Researcher: How does a small binder cover a helical surface where nonpolar side chains, which favor burial, lie among glutamates, which need water or a polar partner? That is the problem at this site on a bacterial hemerythrin-like domain-containing protein.

The target sequence is: MDIIKWRETYETGVQTMDTQHKRLIHLINQMYTILRDKQSLEAVGNVLAEMTEYAERHFHDEEELLRSYEYPDISEQQASHLGYWQKIEALSDKRKADELAAAQDIYAFLRRWWIEHITNEDKRYGPFLKDKGLT

The starting minibinder, 67 residues long, is: QQDERMARMFAIMRRFFRFIIRILEAAVESSESGSESEEERERRRRLLERFRKRFRYFRRIYRRRRQ

The predicted pose of the binder on its target:
Amino acid sequence: MDIIKWRETYETGVQTMDTQHKRLIHLINQMYTILRDKQSLEAVGNVLAEMTEYAERHFHDEEELLRSYEYPDISEQQASHLGYWQKIEALSDKRKADELAAAQDIYAFLRRWWIEHITNEDKRYGPFLKDKGLT
Amino acid sequence: QQDERMARMFAIMRRFFRFIIRILEAAVESSESGSESEEERERRRRLLERFRKRFRYFRRIYRRRRQ
């Protein structure tokens, strides 16, 4: 795999969300580089902590935005976000004796999940918010 | 209903932060050379305490958002 390059197809048209998504992609790319270059476990722990903190903040902001515009499928969005946490926990527990292998599994999940979340969630809420007048 | 979802999310995040702390503990253990300086060991202790502080920070955020 390689770093994720930002694509126009990732843009929701909601500037605050696009900015936050770019930061999340940046963090995923940092994690890729750390794992590819076999950097320290300290570096792995640092990027995982930052990713986790930022993801929680992003989900909170996104859900508040959707709630404020009365997005009809907000419960599906919230379920998706809870599923994210459930999956990263399961991956961390699956390889209890090998923290680096667990981190590699988590990276592979994060890369796939965030690209699909950004791309597919736009299909569900981006047009709705634009129709409600959000720019 | 939102309180229950928030509580489940926090419990999951709490367990995931313990995994991150375990990664850092493994980093300390992998430096098993008997020649490691006291300064190097102290640096790693401070790093581990920093991650524990991040967990306490998340706990405070969770409590505020339950308001």

Modeller: It meets the target with two helices. Each variant is compared with the baseline, the best design so far. All structures and outcomes here are computed predictions, untested by experiment.

Researcher: What happens if the binder takes Arg5 to Lys, Leu47 to Val and Arg54 to Ala?

Modeller: It ranks far lower. In the baseline, Arg5 on the first helix pairs with the target's Glu63, while Leu47 and Arg54 on the second meet its Glu42 and Glu53. The variant has no reliable pose, so disrupted salt bridges are only a possible cause.

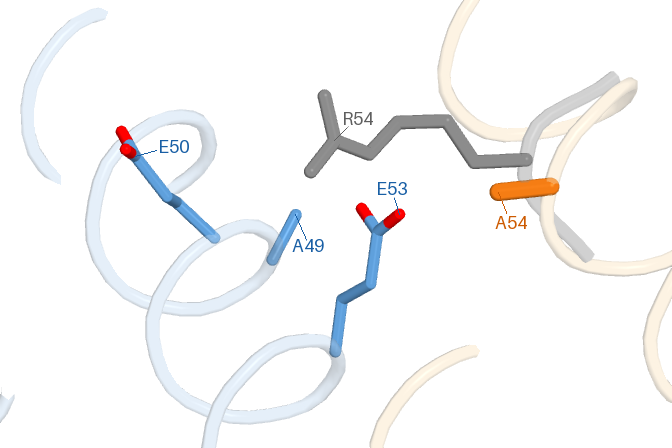
Arg54 to Ala is overlaid on the baseline pose near target Ala49 and Glu53, with the old side chain gray, the new one orange and target residues blue. In every panel, a dashed line is a polar contact in that particular model; a bond that most other predictions lack is treated as absent in the text.

Researcher: And Met13 to Tyr, Phe19 to Val and Ile61 to Tyr?

Modeller: The predicted effect is strongly negative, and the binder's placement becomes uncertain. Valine probably cannot fill the space Phe19 occupies against target Ala102 and Ile106, and Tyr13 may crowd target Trp85. Ile61 hardly reaches the target to begin with.

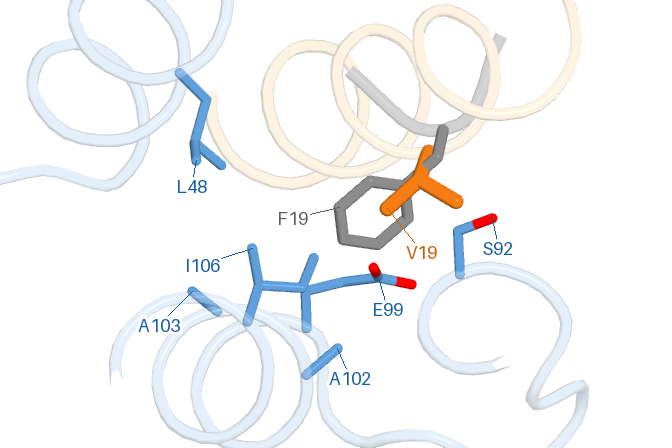
Phe19 to Val is shown with target Ser92, Ala102 and Ile106.

Researcher: What about Arg22 to Lys, Ala27 to Val and Arg43 to Glu?

Modeller: That is expected to be a much weaker binder, with no dependable pose. Arg43 forms a salt bridge with target Glu42, so reversing its charge plausibly brings repulsion. Arg22 is peripheral and Ala27 rests on target Leu41, but their shares cannot be separated.

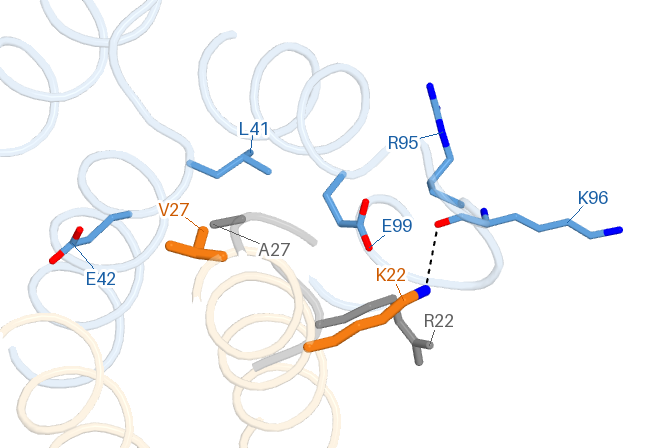
Ala27 to Val and Arg22 to Lys appear with target Leu41, Lys96 and Glu99.

Researcher: How do Phe16 to Asn, Ile20 to Leu and Arg54 to Val fare?

Modeller: They rank far lower, and no clear binding arrangement emerges. Phe16, midway along the first helix, lies against target Thr52, Ile88 and Ile106, which a small polar asparagine would probably cover poorly. Leu20 also changes the shape facing target Leu48, and Val54 cannot form a salt bridge.

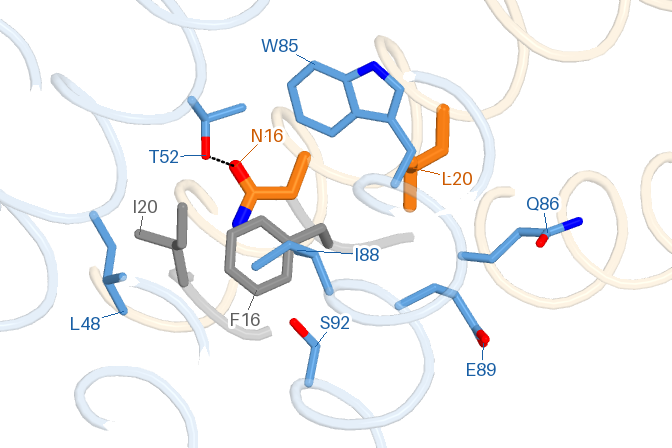
Phe16 to Asn and Ile20 to Leu face target Leu48, Thr52 and Ile88.

Researcher: What of Arg8 to Met, Ala27 to Ile and Phe58 to Leu?

Modeller: The predicted effect is large and negative. Phe58 covers target Glu53 and Glu56, Ala27 touches its Leu41, and Arg8 only grazes its Leu82 and Gln86. Losing the ring or crowding position 27 could matter, but there is no trustworthy pose to tell.

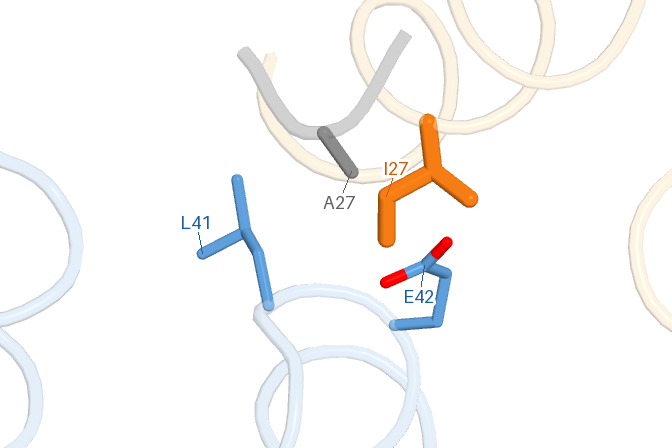
Ala27 to Ile is drawn beside target Leu41 and Glu42.

Researcher: And Phe19 to Trp, Ala26 to Lys and Ala27 to Val?

Modeller: This variant ranks higher and becomes the baseline. Trp19 keeps the phenylalanine's contacts, adds target Leu48 and Lys96, and hydrogen bonds to the latter's backbone, which a phenyl ring cannot do. Lys26 forms a salt bridge with target Glu99, and Val27 reaches its Glu42 as well as Leu41. On the second helix, Arg54 switches to target Glu56, while Leu47 and Arg65 lose interactions. Together, the first helix's gains appear to outweigh those losses.

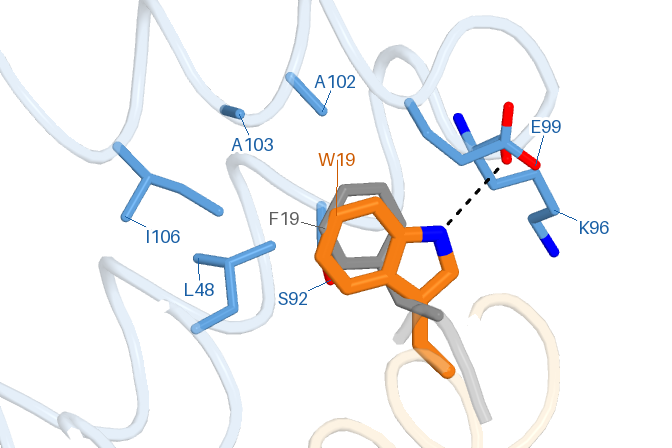
Phe19 to Trp sits among target Leu48, Lys96 and Ile106.

Researcher: What does Arg5 to Met do alone?

Modeller: It is expected to give a stronger binder, and it is carried forward. In this baseline, Arg5 lies against target Gln78 without a salt bridge. Methionine keeps that contact and adds target Leu82, suggesting that a nonpolar chain suits this spot better than an unpaired charge.

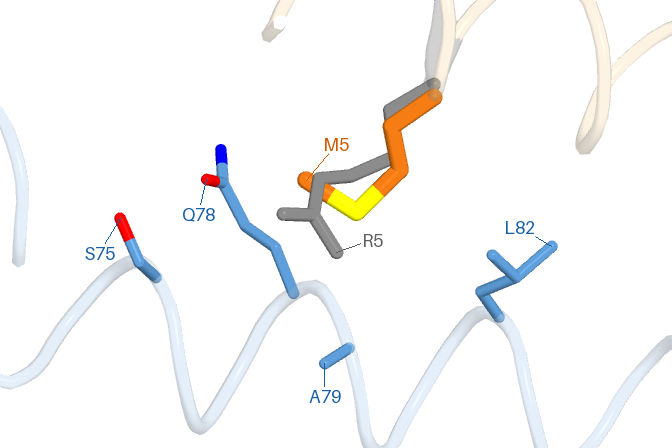
Arg5 to Met is shown near target Gln78 and Leu82.

Researcher: How about Met13 to Ile, Val27 to Ala and Phe58 to Tyr?

Modeller: That ranks lower. Ile13 keeps target Trp85 but loses its Glu56, and binder Arg15 and Phe16 stop packing against target Glu89. Ala27 retains the valine's partners. Tyr58 gains a hydrogen bond to target Glu56, apparently too little to compensate.

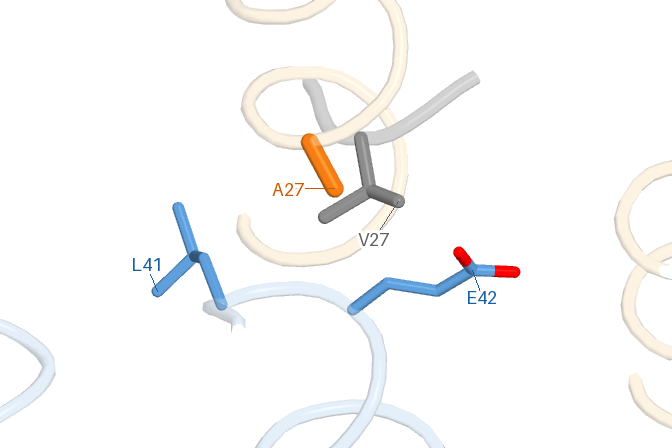
Val27 to Ala appears beside target Leu41 and Glu42.

Researcher: What follows from Gln2 to Asn, Met13 to Leu and Trp19 to Met?

Modeller: A much weaker binder is expected, with its position unresolved. Flexible methionine probably cannot replace the broad ring spanning target Leu48, Ala102 and Ile106. The other substitutions may disturb Gln2's hydrogen bond to target Gln78 and Met13's fit against target Trp85.

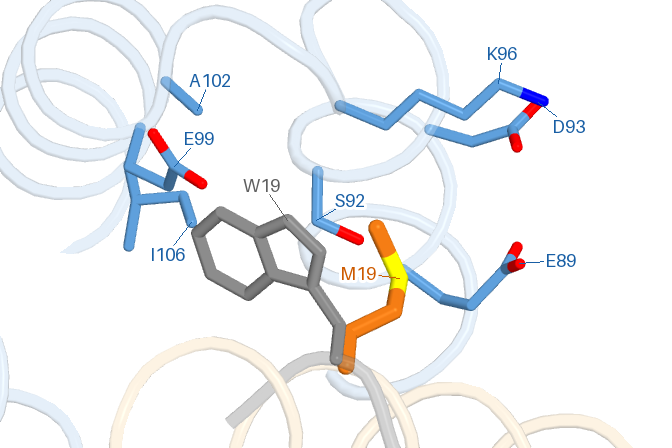
Trp19 to Met is overlaid on the baseline pose near target Ser92, Ala102 and Ile106.

Researcher: And Phe16 to His, Arg43 to Phe and Arg54 to Leu?

Modeller: The variant ranks far lower and cannot be placed reliably. Histidine brings polarity where Phe16 meets target Ile88 and Ile106. The two arginines, here paired with target Glu50 and Glu56, give way to uncharged groups. Either kind of change could be responsible.

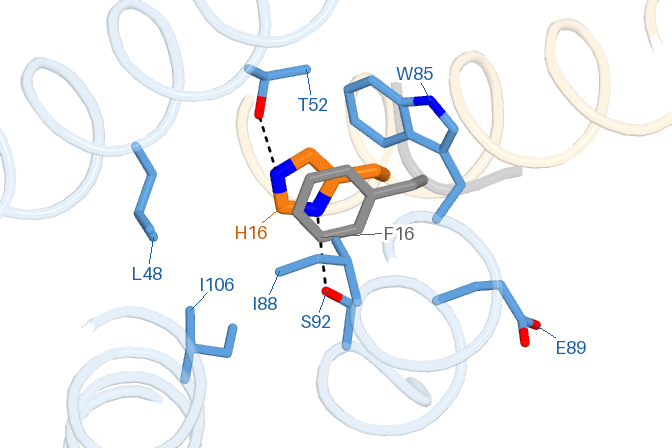
Phe16 to His is drawn with target Thr52, Ile88 and Ile106.

Researcher: What about Met13 to Arg, Trp19 to Ile and Arg54 to Tyr?

Modeller: The predicted effect is sharply negative, leaving no credible pose. The variant puts a charge where Met13 meets target Trp85, removes the large ring at 19 and gives up a salt bridge to target Glu56. Each is a plausible cost.

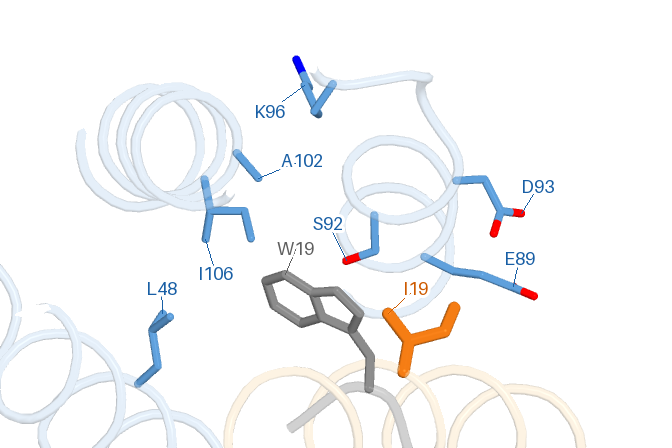
Trp19 to Ile is shown among target Leu48, Lys96 and Ile106.

Researcher: How do Phe17 to Leu, Lys26 to Arg and Phe51 to Tyr compare?

Modeller: They rank far lower. Leu17 still touches target Thr52, Arg26 still pairs with its Glu99, and Tyr51 trades its Thr52 and Glu53 for a hydrogen bond to its Asn46. Binder Arg54 leaves target Glu56 to replace Arg50 at target Glu53, and Phe16 loses target Glu89. These shifts do not clearly explain so large a drop.

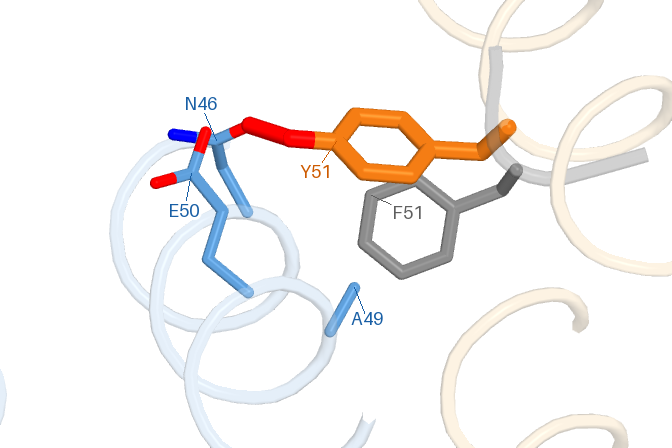
Phe51 to Tyr appears near target Asn46 and Ala49, with the old binder overlaid on the new pose.

Researcher: And Arg50 to Lys by itself?

Modeller: That is expected to be a weaker binder. Arg50, on the second helix, lies against target Glu53 in a salt bridge, whereas lysine finds no consistent partner. Since the charge is unchanged, arginine's reach and broad guanidinium group probably matter.

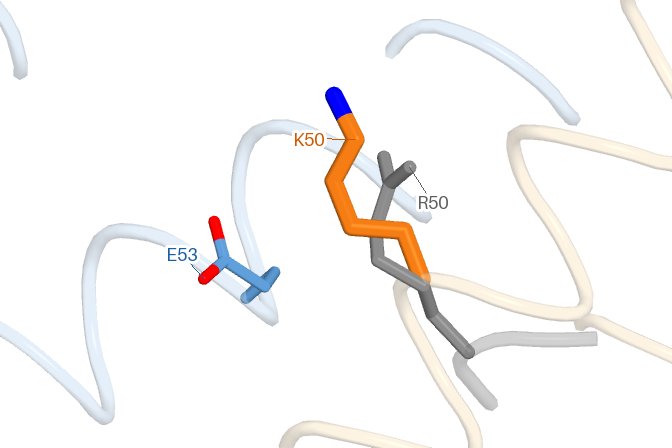
Arg50 to Lys is drawn opposite target Glu53.

Researcher: What does Gln2 to Glu do?

Modeller: The predicted effect is about neutral, so Gln2 stays. Glutamate keeps the hydrogen bond to target Gln78 and adds a salt bridge to its Arg67. At the helix tip, that pairing may be worth little more than contact with water.

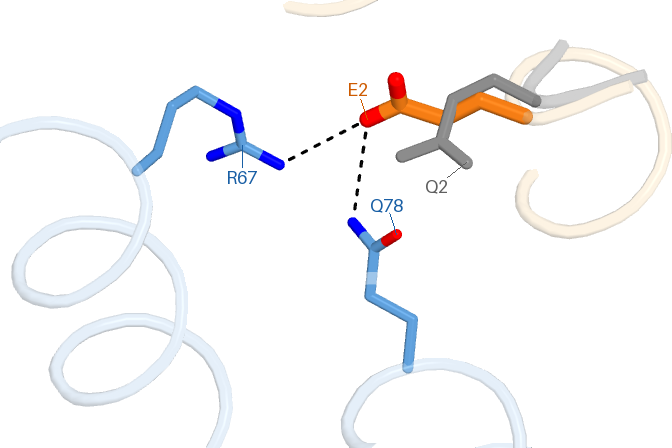
Gln2 to Glu is shown with target Arg67 and Gln78.

Researcher: What of Met9 to Gln, Ile12 to Ala and Arg54 to Asn?

Modeller: The predicted effect is positive, and all three enter the baseline. Gln9 keeps the contacts with target Leu82 and Trp85, while Ala12 retains its Trp85 and Gln86 but loses its Glu89. Asn54 exchanges a salt bridge with target Glu56 for a hydrogen bond to its Glu53, and binder Phe58 settles against that Glu56. The second helix may fit better, though no substitution can be credited alone.

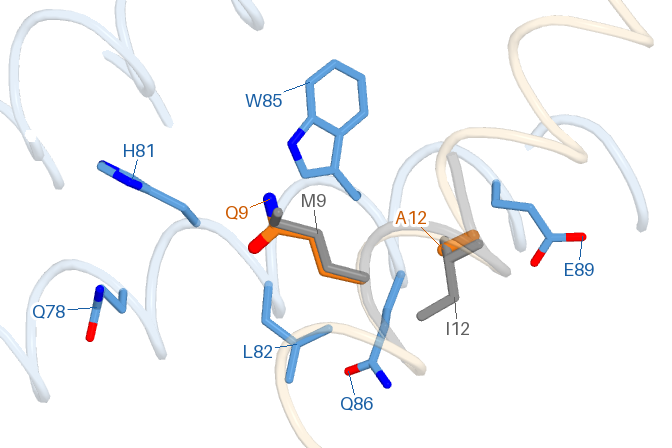
Ile12 to Ala and Met9 to Gln face target Leu82, Trp85 and Gln86.

Researcher: And Gln9 to Met, Ile20 to Arg and Phe51 to Tyr?

Modeller: This ranks far lower, without a convincing pose. Ile20 nestles against target Leu48, Ala49 and Thr52, where a long charged chain would probably be hard to bury. Met9 is tolerated in earlier baselines, but Tyr51 may share the blame.

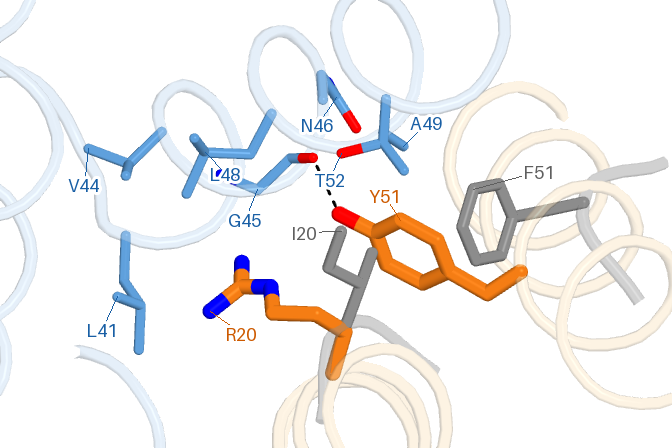
Ile20 to Arg and Phe51 to Tyr appear with target Leu48, Ala49 and Thr52.

Researcher: How about Leu24 to Ile, Phe51 to Tyr and Asn54 to Val?

Modeller: A weaker binder is expected. Ile24 still meets target Gly45, but Tyr51 loses target Glu53, and Val54 touches that glutamate without a hydrogen bond. Binder Phe16 and Ile20 also lose target Thr52. New contacts from Gln9 and Met13 apparently do not make up the difference.

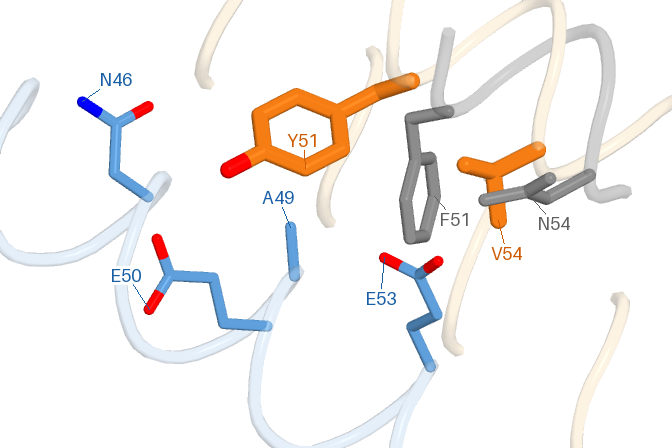
Phe51 to Tyr and Asn54 to Val are drawn near target Ala49 and Glu53.

Researcher: What happens with Phe16 to Met, Phe17 to Ile and Phe51 to Met?

Modeller: The predicted effect is strongly negative. Met16 gains target Trp85 but loses its Glu89, Ser92 and Ile106. Ile17 only brushes target Thr52, Met51 has no lasting contact, and the hydrogen bonds from Trp19 and Asn54 disappear. The rigid rings may collectively keep both helices seated.

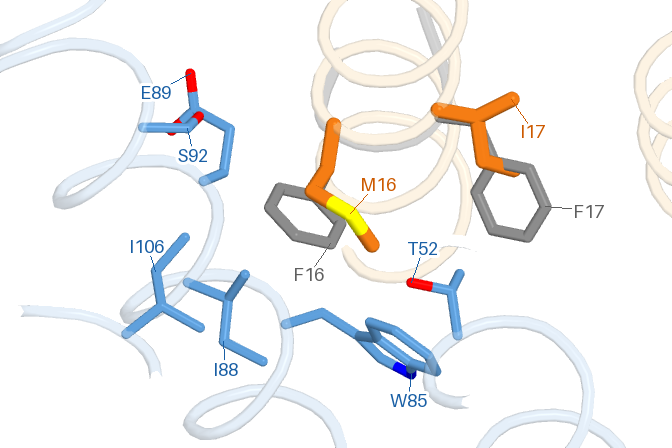
Phe16 to Met and Phe17 to Ile are shown with target Thr52, Trp85 and Ile88.

Researcher: Which design is best overall?

Modeller: The one carrying Met5, Gln9, Ala12, Trp19, Lys26, Val27 and Asn54, which ranks far higher than the start.

Its sequence is: QQDEMMARQFAAMRRFFRWIIRILEKVVESSESGSESEEERERRRRLLERFRKNFRYFRRIYRRRRQ

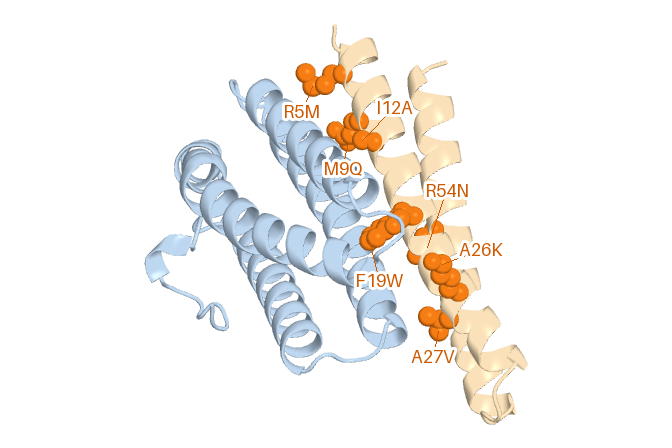
The final complex shows the target in pale blue and the binder in pale orange, with side chains that differ from the start as orange spheres.

Researcher: So what does this target want from a binder?

Modeller: The predictions favor a largely nonpolar face on the first helix: Phe16 against target Ile88 and Ile106, Trp19 reaching its Leu48 and Lys96 backbone, Ile20 over its Ala49, Met13 on its Trp85 and Met5 on its Leu82. Around that face, they favor polar partners for the target's glutamates: Lys26 for Glu99, Arg43 for Glu42, and Arg50 and Asn54 for Glu53. Phenylalanines at binder positions 17, 51 and 58 complete the packing.

They disfavor lysine at 50. They also argue against smaller or more polar side chains at 16, smaller ones at 19, charge at 13 or 20, an acid at 43 and tyrosine at 51, although those warnings are less certain because each comes from variants with several substitutions.